Engineer: The target is the divalent-cation tolerance protein CutA from Campylobacterota: MKVSDYCTITTTTDNQENVELITQTLLQKELAACVQTSSIESSYRWRGKIITSKEIRLDIKTKVSLFDEVKEAIEALHTYDVPEILMIKIDAASHNYLHWIDDETVKPHYTETVTDALLQKL

The starting nanobody, numbered sequentially along its chain, is: QVQLQESGGGLVQAGGSLRLSCAASGSISRLFSVGWYRQAPGKQRELVAVIVRDGIIYADSVKGRFTISRDNAKNTVYLQMDSLRPEDTAVYYCNAEPDPRSLTDYWGQGTQVTVSS

A model of the two together, with the target as the first chain:
């Protein structure tokens, strides 16, 4: 087990229904071990103004190998046109925590077959 | 896709009032912003009044005279314009933006407001 095989994925949304839908879907599909939420304020430029919005941040504990499936699930369920979907690899963690992530997520046997299906578009 | 239809423009004497309506083809409660912009001849389009998720922004020139509101059940945004002045003469456009990082936003066709002195 390498610590760099594990990650936190972040996304943000502005409504609780979206939080619940994303959380339930990821956990039911075993694409995440845990989804943690926090209330945040986001500040950014918009049309020549600096504005602040209240949002909810989701911190998704999972494996790097599941990023594409997590991303696809979030994109299908998210209410934003351009949602935040960032992966942050873990540099250090307690062994038992990483073991728990393995236990709670699908153990995919990725092969070039999935990549070949995408290449069929060519 | 959000389609927007403005109504309520017209000719009014200075000091008068008008109420603009913007009917949306879909839910406005999920939008990042919805509101009103205007463009006078020879000028750039400017913000008038916008409901942003966390509040309302008014242009300084209309504060105290204009009031924006919405009815989520009717998917309609309103602009109540009181104490109208000749400088308020413009085409008023409804705008909706689903996401502040948007690849697109949506505009109505515009409604003319003319304030005579």
């Amino acid at each position: 087990m390498k610590v760099s095989d594990y990650c936190t994925i972040t996304t943000t949304t502005d409504n609780q229904e979206n939080v619940e839908l994303i959380t339930q879907t990821l956990l039911q599909k075993e694409l995440a071990a845990c989804v943690q939420t926090s209330s945040i304020e986001s500040s950014y430029r918009w049309r020549g103004k600096i504005i602040t919005s209240k949002e909810i941040r989701l911190d998704i504990k999972t494996k790097v190998s599941l990023f594409d499936e997590v991303k696809e699930a979030i994109e299908a369920l998210h209410t934003y046109d351009v949602p935040e979907i960032l992966m942050i690899k873990i540099d250090a963690a307690s062994h038992n925590y990483l073991h728990w992530i393995d236990d709670e997520t699908v153990k995919p046997h990725y092969t070039e077959t999935v990549t070949d299906a995408l290449l069929q578009k060519l | 896709q959000v389609q927007l239809q403005e109504s309520g423009g017209g000719l009014v004497q200075a000091g008068g009032s008008l109420r603009l309506s913007c009917a949306a083809s879909g839910s406005i409660s999920r939008l990042f912003s919805v509101g009103w912009y205007r463009q006078a001849p020879g000028k750039q389009r400017e913000l008038v009044a916008v409901i942003v998720r966390d509040g309302i922004i008014y242009a300084d020139s209309v504060k105290g005279r204009f009031t924006i509101s919405r009815d989520n059940a009717k998917n309609t945004v309103y602009l109540q314009m009181d104490s109208l002045r000749p400088e308020d003469t413009a085409v008023y456009y409804c705008n909706a933006e689903p996401d502040p990082r948007s690849l697109t936003d949506y505009w109505g066709q515009g409604t003319q407001v003319t304030v005579s002195s």

Analyst: All structures and binding outcomes here are computed predictions, not measurements.

Engineer: What do G55N in CDR2 and D99S in CDR3 do?

Analyst: This mutant scores far above the start, and both changes carry forward. Glycine had no lasting contact, whereas asparagine rests against target I51 and hydrogen-bonds to the T52 backbone. Serine keeps aspartate's contact with target Y80 but gives up its hydrogen bonds to the D81 and V82 backbone, while the binder's L103 backbone gains one to target D81. Removing a negative charge beside that acidic residue may help, though either change could be responsible.

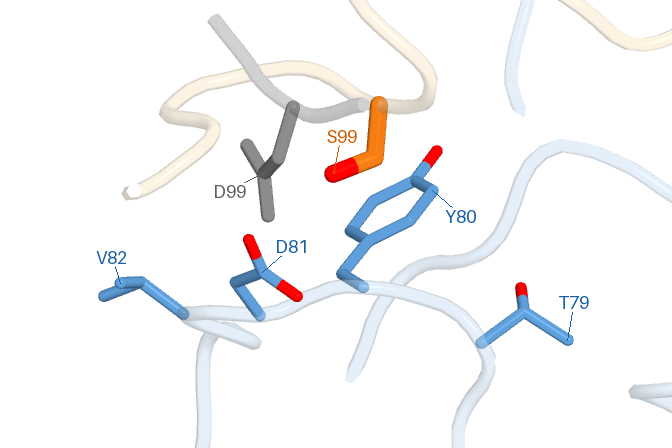
D99S is shown with target T79, Y80, D81 and V82, with the old side chain gray, the new one orange and target residues blue. Dashes in these pictures mark polar contacts in a single prediction; the text goes by what most predictions agree on, which may be fewer bonds.

Engineer: What about R101F and L103I in CDR3?

Analyst: They score below the best design so far. Phenylalanine lies against target Y44 and V82, but arginine's hydrogen bond to the V82 backbone is gone. Leucine met target D81 and V82, while isoleucine only grazes D81, without the backbone hydrogen bond. The added aromatic contact apparently cannot cover those losses.

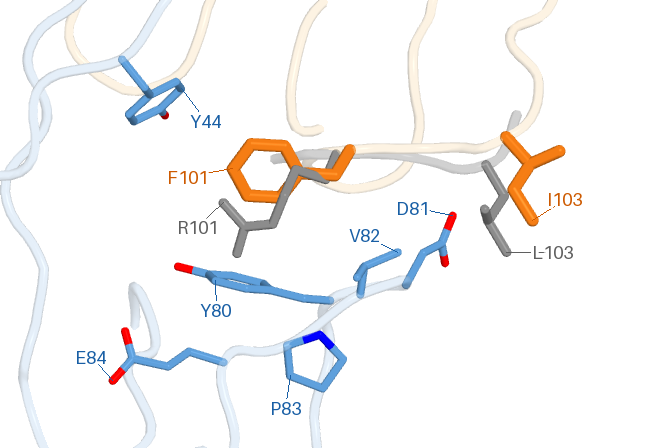
R101F and L103I appear with target Y44, Y80, D81 and V82.

Engineer: And N55D in CDR2 with S102N in CDR3?

Analyst: That pair scores below the best design so far. Aspartate loses asparagine's contact with target I51 and its hydrogen bond to the T52 backbone, plausibly because a carboxylate cannot donate a hydrogen bond as an amide can. Binder position 102 only skims target D81 with either residue.

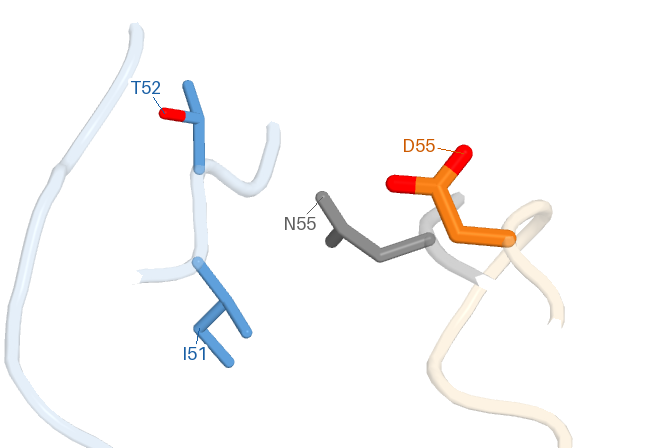
N55D is drawn beside target I51 and T52.

Engineer: How do S102A and T104Y fare?

Analyst: The mutant scores about level with the best design so far, which stays in place. Both CDR3 positions make only glancing contact with target D81, before and after. They seem peripheral enough to tolerate a lost hydroxyl and an added ring.

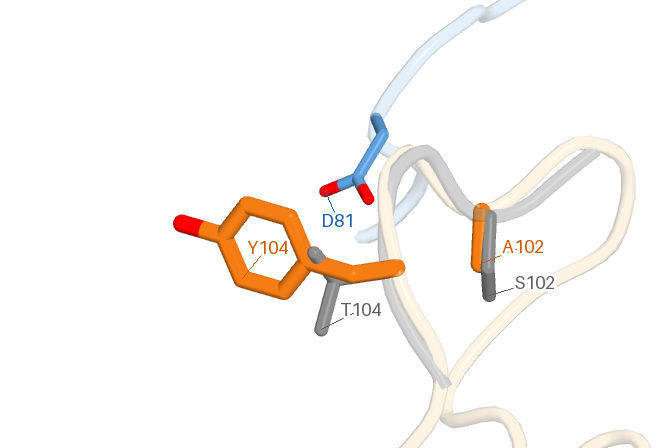
S102A and T104Y are shown with target D81.

Engineer: What happens with I57Q in CDR2 and P100I in CDR3?

Analyst: Together they score below the best design so far. Binder I57 sat against target W46 and K49, which the more polar glutamine hardly engages. Isoleucine at 100 adds target Y44 to proline's contact with Y80, but binder V52 leaves target I51 and binder N55 loses its hydrogen bond. A looser CDR2 may outweigh the gain.

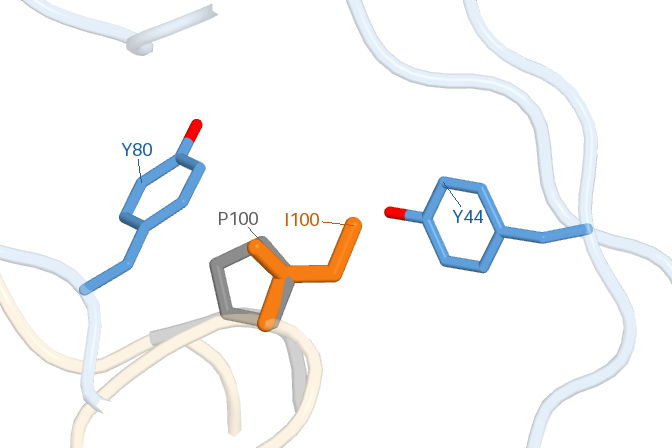
P100I appears with target Y44 and Y80.

Engineer: Suppose S33R in CDR1 is combined with R53I in CDR2.

Analyst: That scores far below the best design so far. The small serine lay against target W46, and binder R53 touched target D14 and S53, forming a salt bridge with D14. The mutant cannot be placed reliably on the target, so its contacts are unknown. Crowding at the tryptophan and loss of the charge pair are both possible causes.

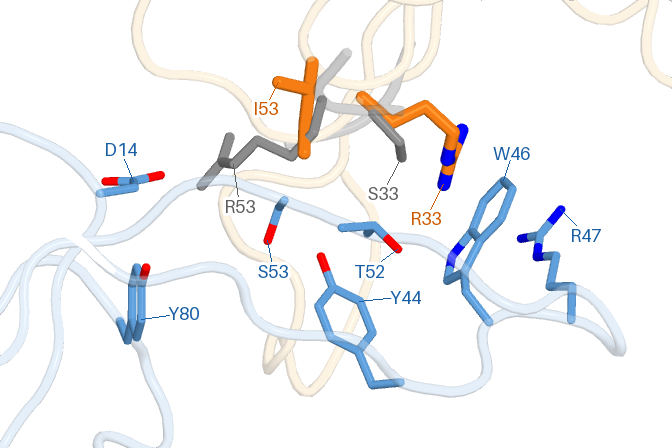
R53I and S33R are shown with target residues including D14, W46 and S53.

Engineer: What about D54E in CDR2 with P100R in CDR3?

Analyst: This one scores above the best design so far, so both changes stay. Aspartate only brushed target K54, while the longer glutamate hydrogen-bonds to its backbone and contacts target S53. Arginine keeps proline's contact with target Y80, adds Y44 and forms a salt bridge with E55. A long side chain with a positive tip seems well suited to aromatic rings beside an acid, although the credit cannot be divided between the changes.

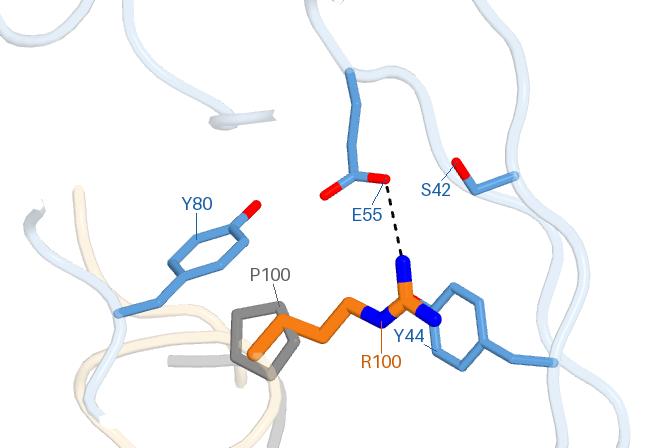
P100R is drawn with target S42, Y44, E55 and Y80.

Engineer: And R100P, restoring the proline, alongside R101G?

Analyst: The result scores far below the best design so far. Proline retains target Y80 but loses Y44 and the E55 salt bridge. Glycine lacks arginine's hydrogen bond to the target V82 backbone, and binder L103 no longer nestles against target D81 and V82. Removing both arginines probably loosens this stretch of CDR3.

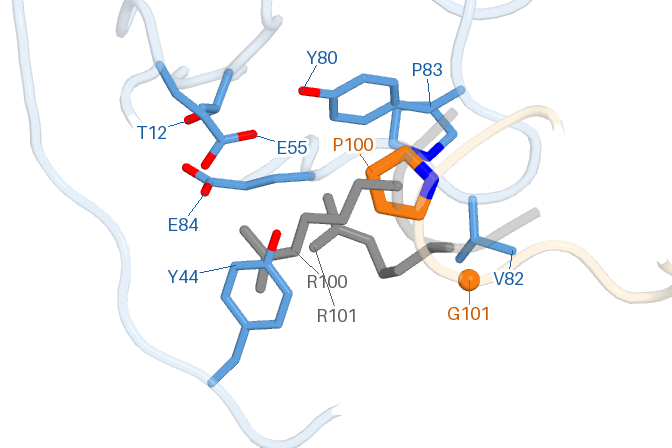
R100P and R101G appear with target residues including Y44, E55, Y80 and V82.

Engineer: How does CDR2 take V52Q and N55Y?

Analyst: They score far below the best design so far. Valine touched target W46 and I51, and glutamine keeps only W46. Tyrosine picks up target I51 and preserves the hydrogen bond to the T52 backbone. However, binder R53 and E54 both leave target S53, and that glutamate loses its hydrogen bond, suggesting that the larger side chains displace the loop.

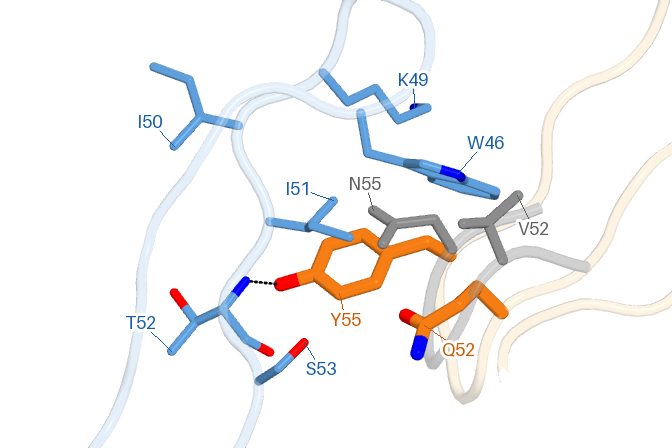
N55Y and V52Q are shown with target W46, I51, T52 and S53, with the old binder laid onto the new pose.

Engineer: What do R53Y and L103I give?

Analyst: A mutant that scores below the best design so far. Tyrosine contacts target S53 and K54 and hydrogen-bonds to the K54 backbone, but arginine's salt bridge and hydrogen bond with target D14 disappear. Binder E54 and N55 also lose their hydrogen bonds. Isoleucine keeps leucine's contacts this time, so the disturbance in CDR2 is the likelier cause.

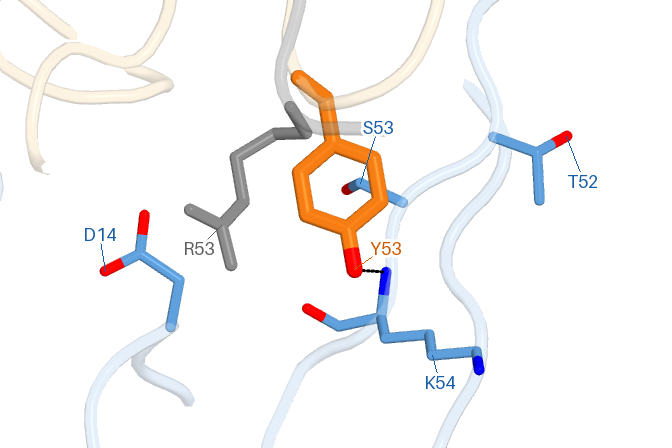
R53Y is drawn with target D14, T52, S53 and K54.

Engineer: And R53P together with R100Q?

Analyst: These score below the best design so far. Proline stays against target S53 but loses D14, and binder E54 loses its hydrogen bond. Glutamine still meets target Y44 and Y80 and hydrogen-bonds to Y44 and S53, but it cannot form the E55 salt bridge. Neutral contacts appear not to replace the charge pairs.

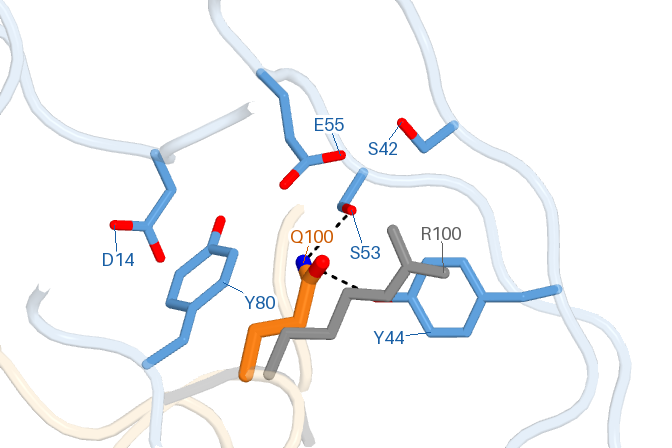
R100Q appears with target residues including Y44, S53, E55 and Y80.

Engineer: In CDR1, what about R30Y and S33D?

Analyst: That combination scores far below the best design so far. Arginine's salt bridge with target E17 gives way to a faint tyrosine contact with target N15. Aspartate loses serine's contact with target W46, binder F32 leaves target Y44 and W46, and binder I57 also leaves the tryptophan. A charge is probably costly to bury against this aromatic patch.

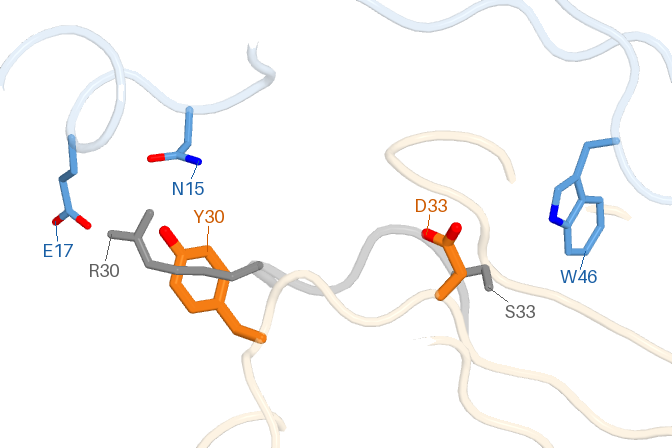
R30Y and S33D are shown with target N15, E17 and W46.

Engineer: How about R100N and L103D in CDR3?

Analyst: The mutant scores below the best design so far. The shorter asparagine only grazes target Y44 and W46, losing arginine's contact with Y80 and its E55 salt bridge. Where leucine leaned on target D81 and V82, aspartate makes no consistent contact, perhaps because D81 repels it.

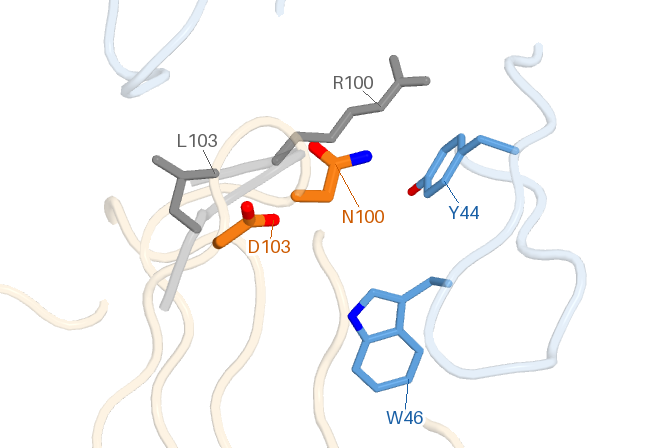
R100N and L103D appear with target Y44 and W46, with the old binder overlaid on the new pose.

Engineer: What if both E54F and R100F are made?

Analyst: Then the design scores far below the best design so far. Phenylalanine at 54 finds no stable partner, forfeiting glutamate's contacts with target S53 and the K54 backbone. At 100, the ring touches target Y44, E55 and Y80 but offers no salt bridge, and binder R101 loses its hydrogen bond. Hydrophobic bulk looks like a poor substitute for these polar interactions.

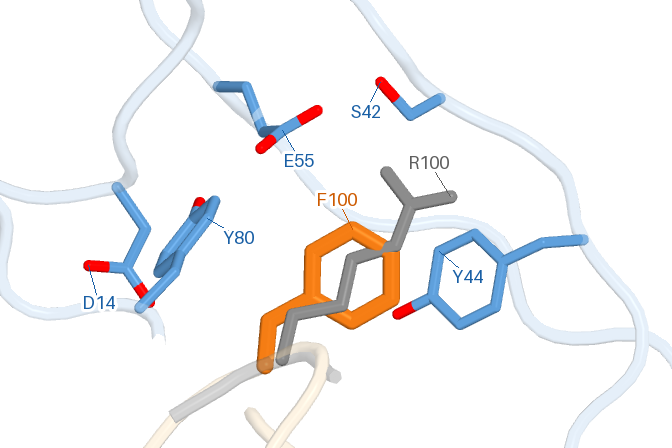
R100F is drawn with target residues including Y44, E55 and Y80.

Engineer: And S33A in CDR1 with R101E in CDR3?

Analyst: It scores below the best design so far. Alanine keeps serine's contact with target W46. Glutamate lies against target Y80 and V82 and, like arginine, hydrogen-bonds to the V82 backbone, here through its own backbone. Elsewhere, binder I57 slips off target W46, and binder E97 fits less closely against target R47. A negative charge near target D81 and E84 may be unfavorable, but the contacts do not settle it.

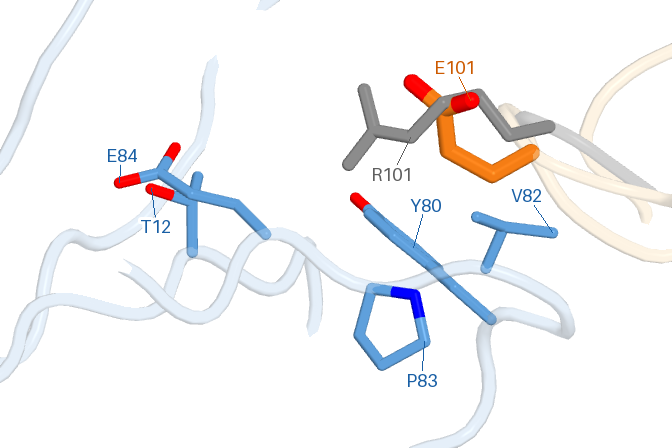
R101E is shown with target T12, Y80, V82, P83 and E84.

Engineer: What do P98K and T104R do in CDR3?

Analyst: They score above the best design so far, and both are kept. Neither proline nor lysine at 98 has a lasting target contact, and arginine at 104 only skims target D81, as threonine did. The contacts do not explain the gain. Added positive charge near an acidic surface, or altered loop flexibility, might contribute.

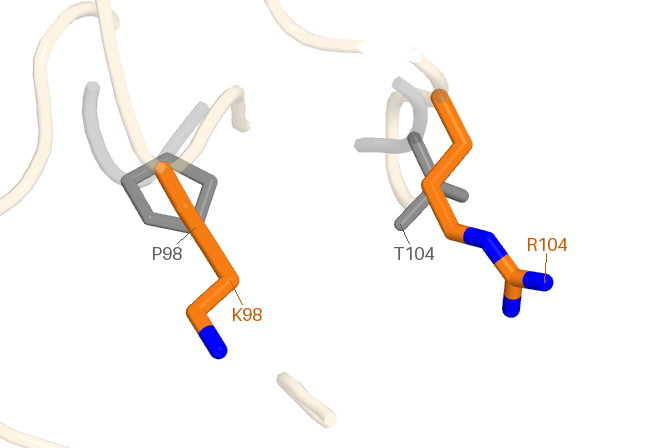
T104R and P98K are shown, with no target residue near enough to draw.

Engineer: Which design is best overall?

Analyst: The one carrying D54E, G55N, P98K, D99S, P100R and T104R. It scores far above the start, with moderate confidence in its predicted interface. Its sequence is: QVQLQESGGGLVQAGGSLRLSCAASGSISRLFSVGWYRQAPGKQRELVAVIVRENIIYADSVKGRFTISRDNAKNTVYLQMDSLRPEDTAVYYCNAEKSRRSLRDYWGQGTQVTVSS

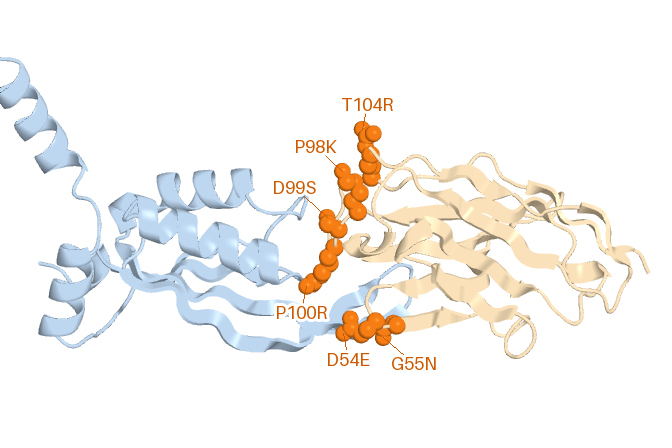
The whole final complex shows the target in pale blue and the binder in pale orange, with side chains that differ from the start as orange spheres.

Engineer: So what does this target want from a binder?

Analyst: The predictions favor a snug, largely nonpolar surround for target W46, supplied by binder F32, V50, V52 and I57, with a small serine at 33. Binder E97 hydrogen-bonds to that tryptophan and joins Y37, N95 and D105 in holding target R47, though these polar positions were never varied.

They also favor arginines at binder positions 30, 53 and 100, paired with target E17, D14 and E55 respectively, with R100 also lying against target Y44 and Y80. Binder E54, N55, S99 and R101 provide hydrogen bonds to the target's backbone, and leucine at 103 covers target D81 and V82. Binder positions 102 and 104 seem more permissive, and positive residues at 98 and 104 are favored as a pair.

The predictions disfavor replacing the salt-bridging arginines, putting a charge at binder position 33, adding acids at 55, 101 or 103, placing glutamine at 52 or 57, and introducing aromatic rings at 54 or 55. Because every mutant pairs two changes, each single-position preference remains an inference.